Editing a nanobody against an archaeal NusB/RsmB/TIM44 domain-containing protein

Target sequence: MNDEDLVRILTNAGLAQFGDSLLNFAYSIALTETTGRPRGTKVQDKILADAAARAGLRKRLPRRVGRGDVANSLEALLGHVWLQKMITLEEIVSCLRLESPDHSKNFSILAEVALSKLRKQS

Starting nanobody, numbered sequentially along the chain: QVQLQESGGGLVQAGGSLRLSCAASGTISSIDFLGWYRQAPGKERELVAGIVTGTVIVYADSVKSRFTISRDNAKNTVYLQMNSLKPEDTAVYYCAAMRFTRTGDDYWGQGTQVTVSS

The predicted pose of the binder on its target:
């Protein structure tokens, strides 16, 4: 996968919208299993944007994007990789549990895993 | 079924170095995470360093640049080189192996004590 294709993924609104649902679901699963009680929640844009920056996605985006656009890039990345069958829901949920309680770190690890899978395919 | 055998812990003065080893055996070809956690008295177990999906290396912020994780594929062994040790690094260090599956198979070593004196 070349850099232009990656930027198209990271800036794709449809992939970000899908990835938002995917990551909120996966995060809710992780919390439900951790607490033993049903939990439904939404990941804050701040957490996703920080994770995206830690994983180097911010540097791949157009200049003058906002925090929401940075968060969307991580959502779009995971949405794409999941739709391409490169990652399973179980892998996503497991990454979200690697470090207690630093959720931004776990999402950054997940983003790096997704990028690694794309590099192997291209 | 994965078995983990740890070695290398001990007592060391601040500023010193230690090298931890963890030999993995069994069904290791399906392991998605292999690395190190630590637990200090009265604290929760925390991630120190790991290799995720065989390629992504992660470190806790508190040990970045001082600790290095590596592995020897021929011996199925993961190492943690710990340099510039500080008293706050004192903990029991656990080798961990995890499968990212629905059953959530996690395997832990017995732990090795690292004590850093001032």
């Amino acid at each position: 996968m070349n850099d232009e294709d990656l930027v198209r993924i990271l800036t794709n609104a449809g992939l970000a919208q899908f990835g938002d649902s995917l990551l909120n679901f996966a995060y809710s699963i992780a919390l439900t299993e951790t607490t033993g009680r049903p939990r439904g929640t939404k990941v804050q844009d701040k957490i996703l944007a920080d994770a995206a920056a830690r994983a180097g996605l911010r540097k791949r985006l157009p200049r003058r994007v906002g925090r929401g656009d940075v968060a969307n890039s991580l959502e779009a990345l995971l949405g794409h990789v999941w739709l391409q069958k490169m990652i399973t829901l179980e892998e996503i949920v497991s990454c979200l549990r690697l470090e207690s309680p630093d959720h931004s770190k776990n999402f950054s690890i997940l983003a790096e895993v997704a990028l690694s899978k794309l590099r192997k395919q291209s | 079924q994965v078995q983990l055998q740890e070695s290398g812990g001990g007592l060391v003065q601040a500023g010193g170095s230690l090298r931890l080893s963890c030999a993995a055996s069994g069904t290791i070809s399906s392991i998605d995470f292999l690395g190190w956690y630590r637990q200090a008295p009265g604290k929760e177990r925390e991630l120190v360093a790991g290799i995720v999906t065989g390629t992504v290396i992660v470190y806790a912020d508190s040990v970045k640049s001082r600790f290095t994780i590596s592995r020897d594929n021929a011996k199925n062994t993961v190492y943690l080189q710990m340099n510039s040790l500080k008293p706050e690094d004192t903990a029991v260090y656990y080798c961990a192996a995890m499968r990212f599956t629905r059953t959530g198979d996690d395997y832990w070593g017995q732990g090795t004590q690292v004590t850093v004196s001032s």

The site lay mostly on helices, with target L98, I109 and V113 among charged residues such as E90, E91 and K105. The nanobody's CDR2 covered target I109, E112 and V113, its F33 met target L98, and its CDR3 residue F100 rested on target E91, S94 and L98. All structures and binding outcomes here were predicted computationally, and none was measured. Every edit was to the nanobody.

Candidate 1 combined M98→K and R102→F in CDR3, and ranked much higher than the start. Position 98 only grazed target L98, before and after. R102 had just brushed target E90, whereas the phenylalanine lay against L89, E90 and V93. Its backbone also hydrogen-bonded to target R97, and that of neighbouring T101 to target S94 and R97. A ring covering nonpolar surface was the likeliest explanation, though neither edit was tested alone. Both were carried forward in the running best.

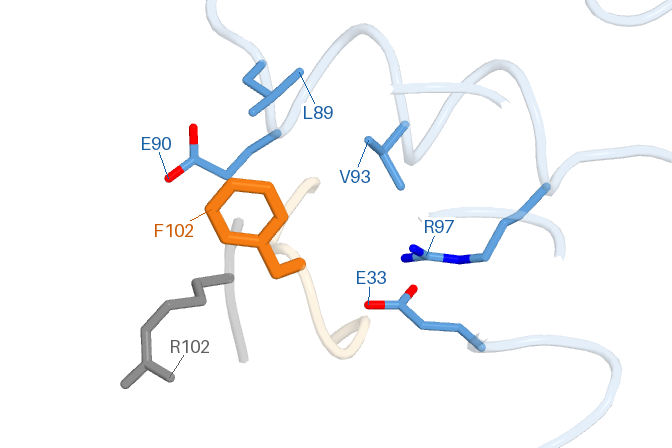
R102→F beside target L89, E90, V93 and R97, with the old side chain gray, the new one orange and target residues blue. Each close-up shows one of several predicted models, with close polar atoms joined by dashes; only those that persist from model to model count as bonds in the text.

Candidate 2 paired V58→L in CDR2 with G104→Y in CDR3, and ranked far below the running best. V58 had sat against target I109, and G104 had skimmed target R97. The variant had no reliable placement on the target. Either larger side chain might have crowded the interface, or the loop might have needed glycine's flexibility.

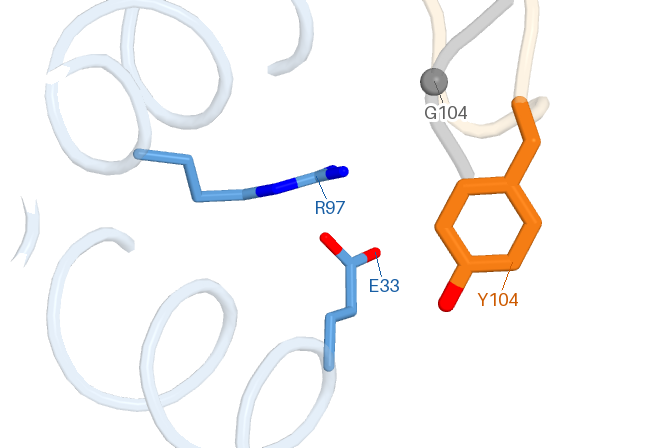
G104→Y near target E33 and R97.

With F33→H in CDR1 and V56→L in CDR2, candidate 3 was predicted to impair binding severely. F33 had contacted target L98, and V56 target E112 and V113, but now the complex was uncertain. Histidine is a more polar partner for a leucine, and the extra length at 56 may have been hard to accommodate.

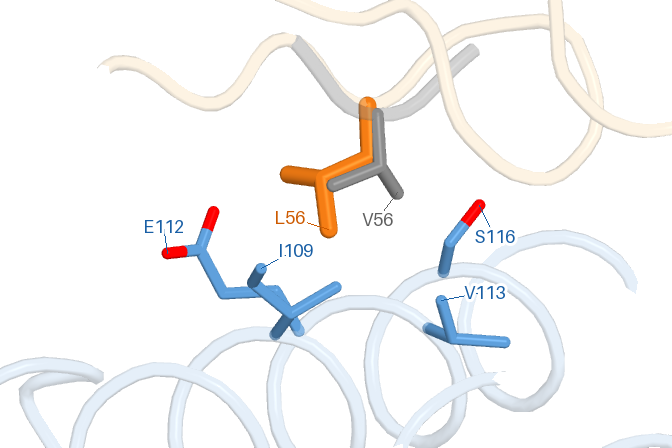
V56→L laid onto the earlier design's pose, near target I109, E112, V113 and S116.

Candidate 4 carried V52→I in CDR2 and F102→P in CDR3, and the modelled interaction got much weaker. V52 had leaned on target V113, and F102 on target L89, E90 and V93. No dependable arrangement emerged. Proline removes the aromatic ring and restricts the backbone, a plausible cause, although the added bulk at 52 could also have mattered.

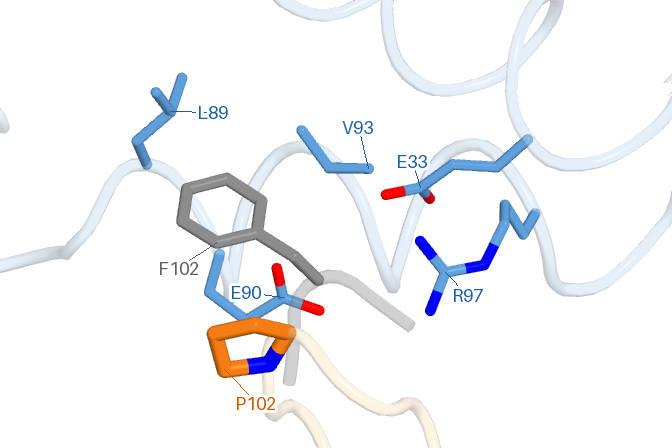
F102→P beside target L89, E90, V93 and R97.

T53→P and V58→A, both in CDR2, put candidate 5 far lower in the ranking. T53 had only light contact with target E91 and V113, while V58 had met target I109. The variant could not be placed with confidence. Alanine may have been too short to reach the isoleucine, or proline may have distorted the loop.

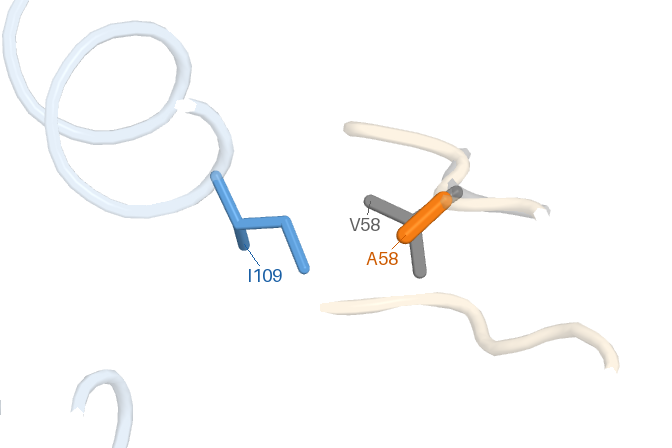
V58→A next to target I109.

Candidate 6 tried K98→W and F102→H in CDR3, which were predicted to impair binding greatly. Its position on the target was unresolved. Tryptophan added considerable bulk where lysine had scarcely reached target L98, and histidine offered a smaller, more polar ring to target L89 and V93. Either could have been responsible.

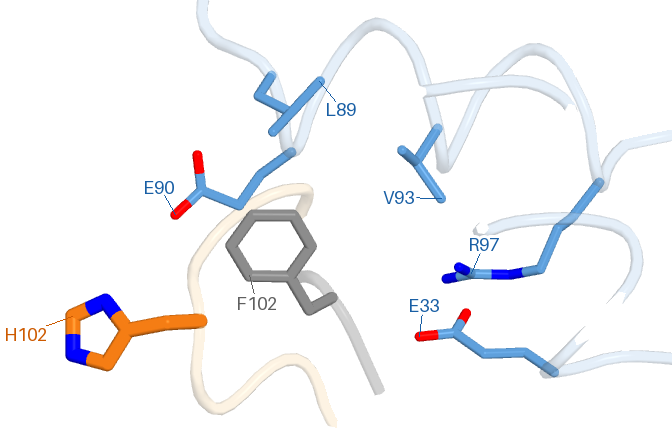
F102→H laid onto the earlier design's pose, near target L89, E90, V93 and R97.

Candidate 7 joined T53→N in CDR2 to F102→P in CDR3, and ranked far lower. Again there was no trustworthy complex. Since T53 had made little contact, and proline at 102 had now fared poorly with different partner edits, suspicion fell on losing the ring against target L89 and V93.

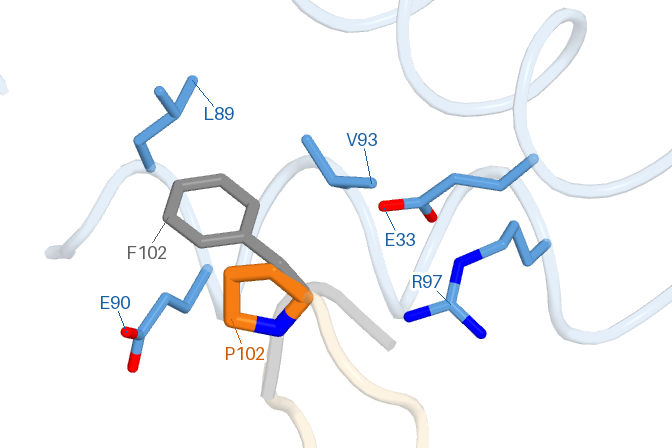
F102→P with target E33, L89, E90, V93 and R97.

In candidate 8, K98→R and F100→Y in CDR3 made the modelled interaction much weaker. K98 had been marginal to target L98, and F100 had rested on target E91 and S94. Both edits were chemically conservative, yet the binding mode became uncertain. Tyrosine's hydroxyl may have lacked room or a partner, but the arginine could not be ruled out.

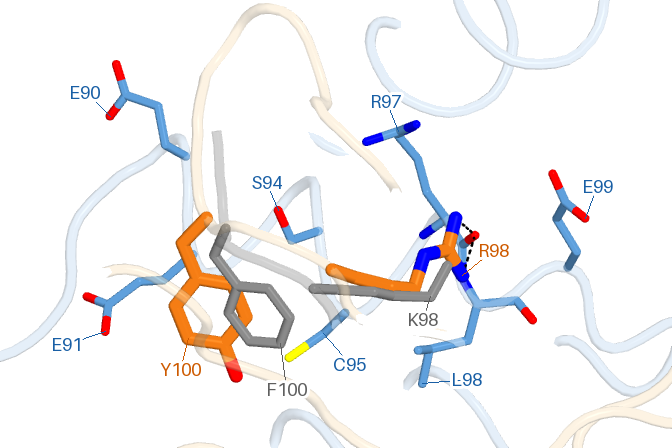
F100→Y and K98→R near target E91, S94, C95, R97 and L98.

Candidate 9 introduced I31→F in CDR1 and T53→M in CDR2, and ranked higher. Neither residue at 31 had a stable target contact. Threonine at 53 had grazed target E91 and V113, while methionine packed against E91 and K117, probably using its flexible length to reach their hydrocarbon portions. The nanobody's V52 also gained contact with target L98, and its L47 a backbone hydrogen bond to target E99.

On the other side of the ledger, the T101 and F102 backbone bonds disappeared, and the nanobody's D32 came close to the similarly charged target E91. Methionine looked the likelier contributor, but the edits were not separated. Both entered the running best.

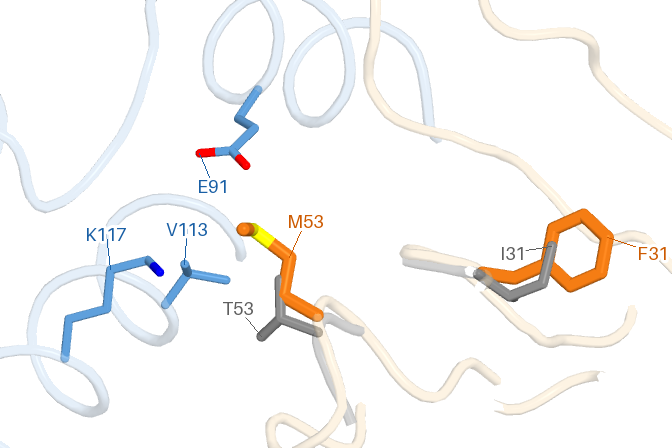
T53→M and I31→F, with target E91, V113 and K117.

Candidate 10 made the single CDR3 edit D105→K, which was predicted to improve binding. Neither side chain had a steady target contact, so direct contacts did not explain the result. The nanobody's F102 did gain a backbone hydrogen bond to target E90. The charge reversal may have adjusted the loop or suited the site's glutamates from a distance. This became the running best.

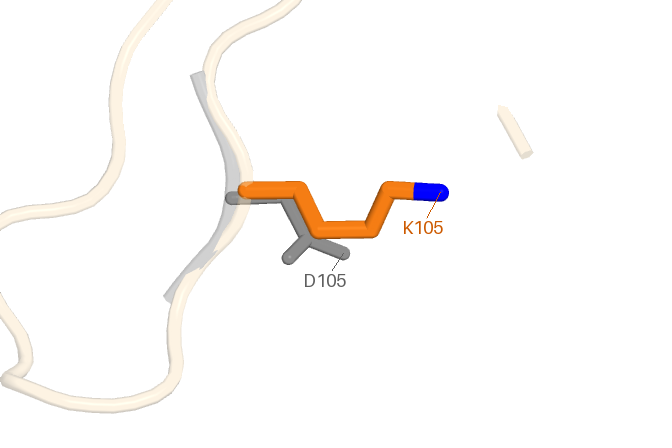
D105→K, with no target residue close enough to be drawn.

V56→R in CDR2, alone in candidate 11, made the modelled interaction far weaker. Valine had fitted against target E112 and V113, and with arginine no convincing complex formed. A nearby glutamate was no guarantee of a useful salt bridge. Together with the earlier leucine variant, this suggested that the spot preferred a compact side chain.

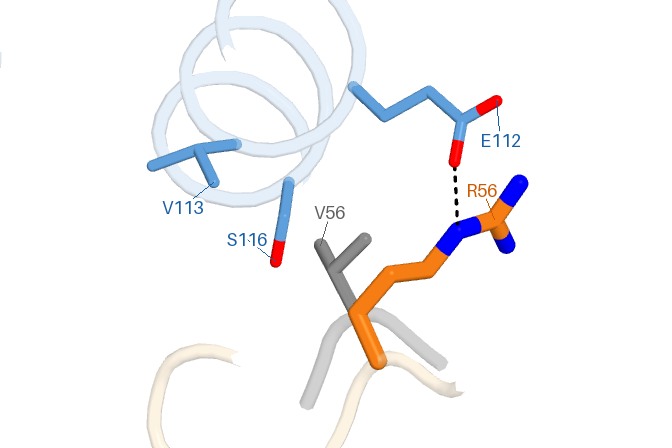
V56→R beside target E112, V113 and S116.

Candidate 12 combined V52→I and V56→R in CDR2, and ranked much lower than the running best. V52 had been nestled among target L98, I109 and V113, but the variant lacked a reliable placement. Arginine alone had already done that, so little could be learned about isoleucine except that it offered no rescue.

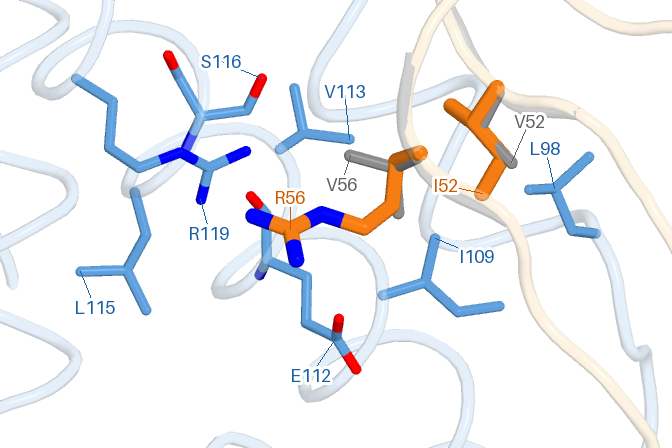
V56→R and V52→I laid onto the earlier design's pose, near target L98, I109, E112, V113 and S116.

Candidate 13, with V56→R in CDR2 and F100→R in CDR3, was predicted to impair binding heavily. F100 had covered target E91, S94, C95 and L98, and the new complex was uncertain. Arginine seemed a poor substitute on that partly nonpolar surface, but the edit at 56 was enough to account for the outcome.

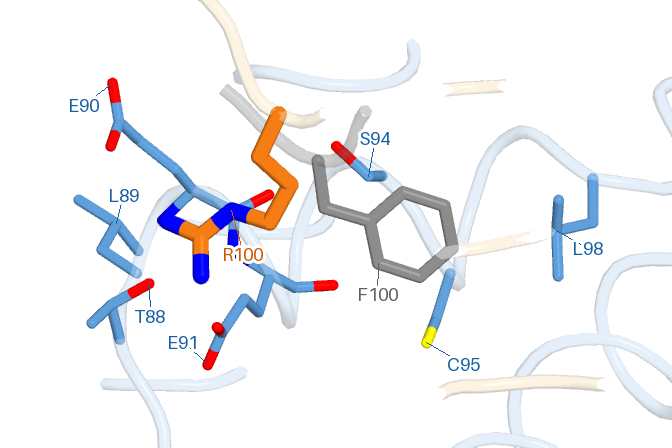
F100→R laid onto the earlier design's pose, near target E91, S94, C95 and L98.

F100→Y and F102→H in CDR3 left candidate 14 ranking far lower. Here the contacts could be compared. Tyrosine kept target E91 and S94 but lost C95 and L98. Histidine gave up target E90 and V93, including the backbone bond, and merely brushed E33. The nanobody's L47 also lost its bond to target E99. The more polar rings appeared to seat less well, though their shares of the loss were unknown.

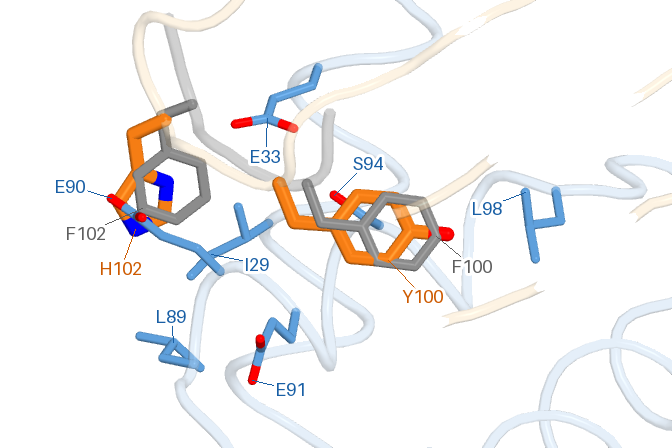
F100→Y and F102→H, with target E33, L89, E90, E91, S94 and L98.

Candidate 15 changed only V52→F in CDR2, and the modelled interaction weakened sharply. Valine had contacted target L98, I109 and V113, whereas phenylalanine gave no dependable placement. Both are hydrophobic, so size or shape was the probable problem in an already snug space.

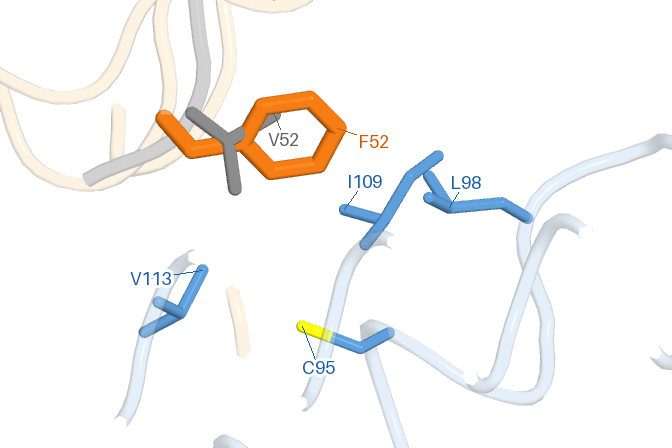
V52→F among target C95, L98, I109 and V113.

The lone CDR3 edit F100→P in candidate 16 ranked much lower. Phenylalanine's packing on target E91, S94, C95 and L98 gave way to glancing contact with E90, S94 and R97. The nanobody's Y37 and L47 lost their hydrogen bonds to target L98 and E99, respectively. New contacts from its D32 to target S94 and Y37 to target E99 did not compensate. The ring probably helped seat the wider interface, though proline's rigidity could also have contributed.

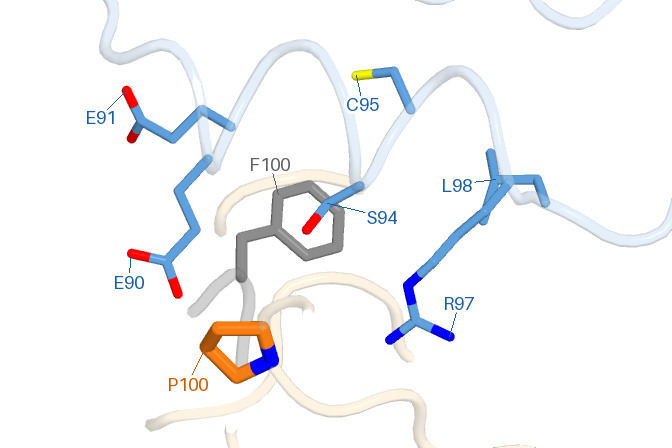
F100→P near target E90, E91, S94, C95, R97 and L98.

Candidate 17 brought V52→W and T55→H into CDR2, and was predicted to impair binding greatly. The complex was again unresolved. Tryptophan probably overfilled the space by target L98, I109 and V113, in line with phenylalanine there. Histidine also removed the threonine that had hydrogen-bonded to target S116, so the cause could not be narrowed to one edit.

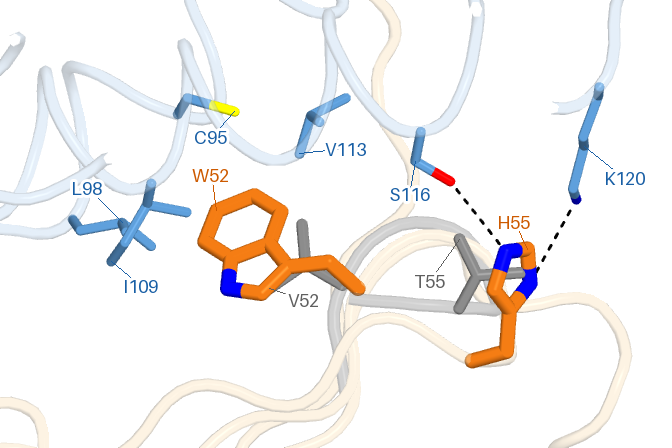
V52→W and T55→H, with target L98, I109, V113 and S116.

The overall best was candidate 10, carrying I31→F, T53→M, M98→K, R102→F and D105→K. It ranked far above the start, and its predicted interface was confident.

Its sequence: QVQLQESGGGLVQAGGSLRLSCAASGTISSFDFLGWYRQAPGKERELVAGIVMGTVIVYADSVKSRFTISRDNAKNTVYLQMNSLKPEDTAVYYCAAKRFTFTGKDYWGQGTQVTVSS

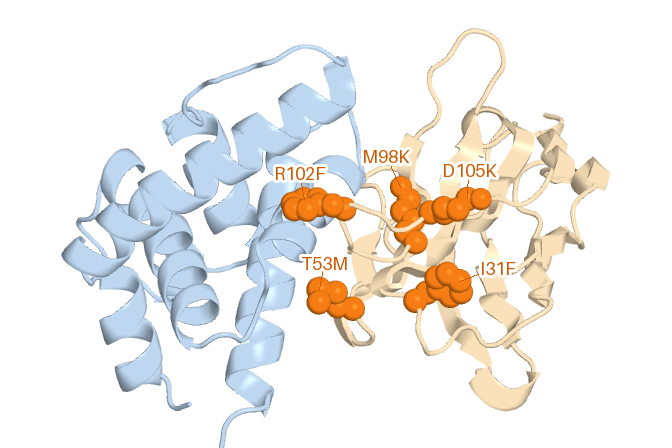
The whole final complex, with the target pale blue, the nanobody pale orange and side chains that differ from the start as orange spheres.

For this target, the predictions favored compact hydrophobic side chains in CDR2 and phenylalanines in CDR3. Valine suited nanobody position 52 against target L98, I109 and V113, and position 56 against E112 and V113. Phenylalanine suited position 100 over target E91, S94, C95 and L98, and position 102 over E90 and V93. Lysine was preferred to aspartate at nanobody position 105. The nanobody's M53, V58, F33 and T55 were supported only by paired edits. Its hydrogen bonds from Y37, L47 and Y59, and the salt bridge from its D61 to target K105, were present but never tested directly.

The clearest things to avoid, each predicted to impair binding on its own, were phenylalanine at 52, arginine at 56 and proline at 100. Paired edits also argued against more polar rings at 100 or 102, and against proline at 102.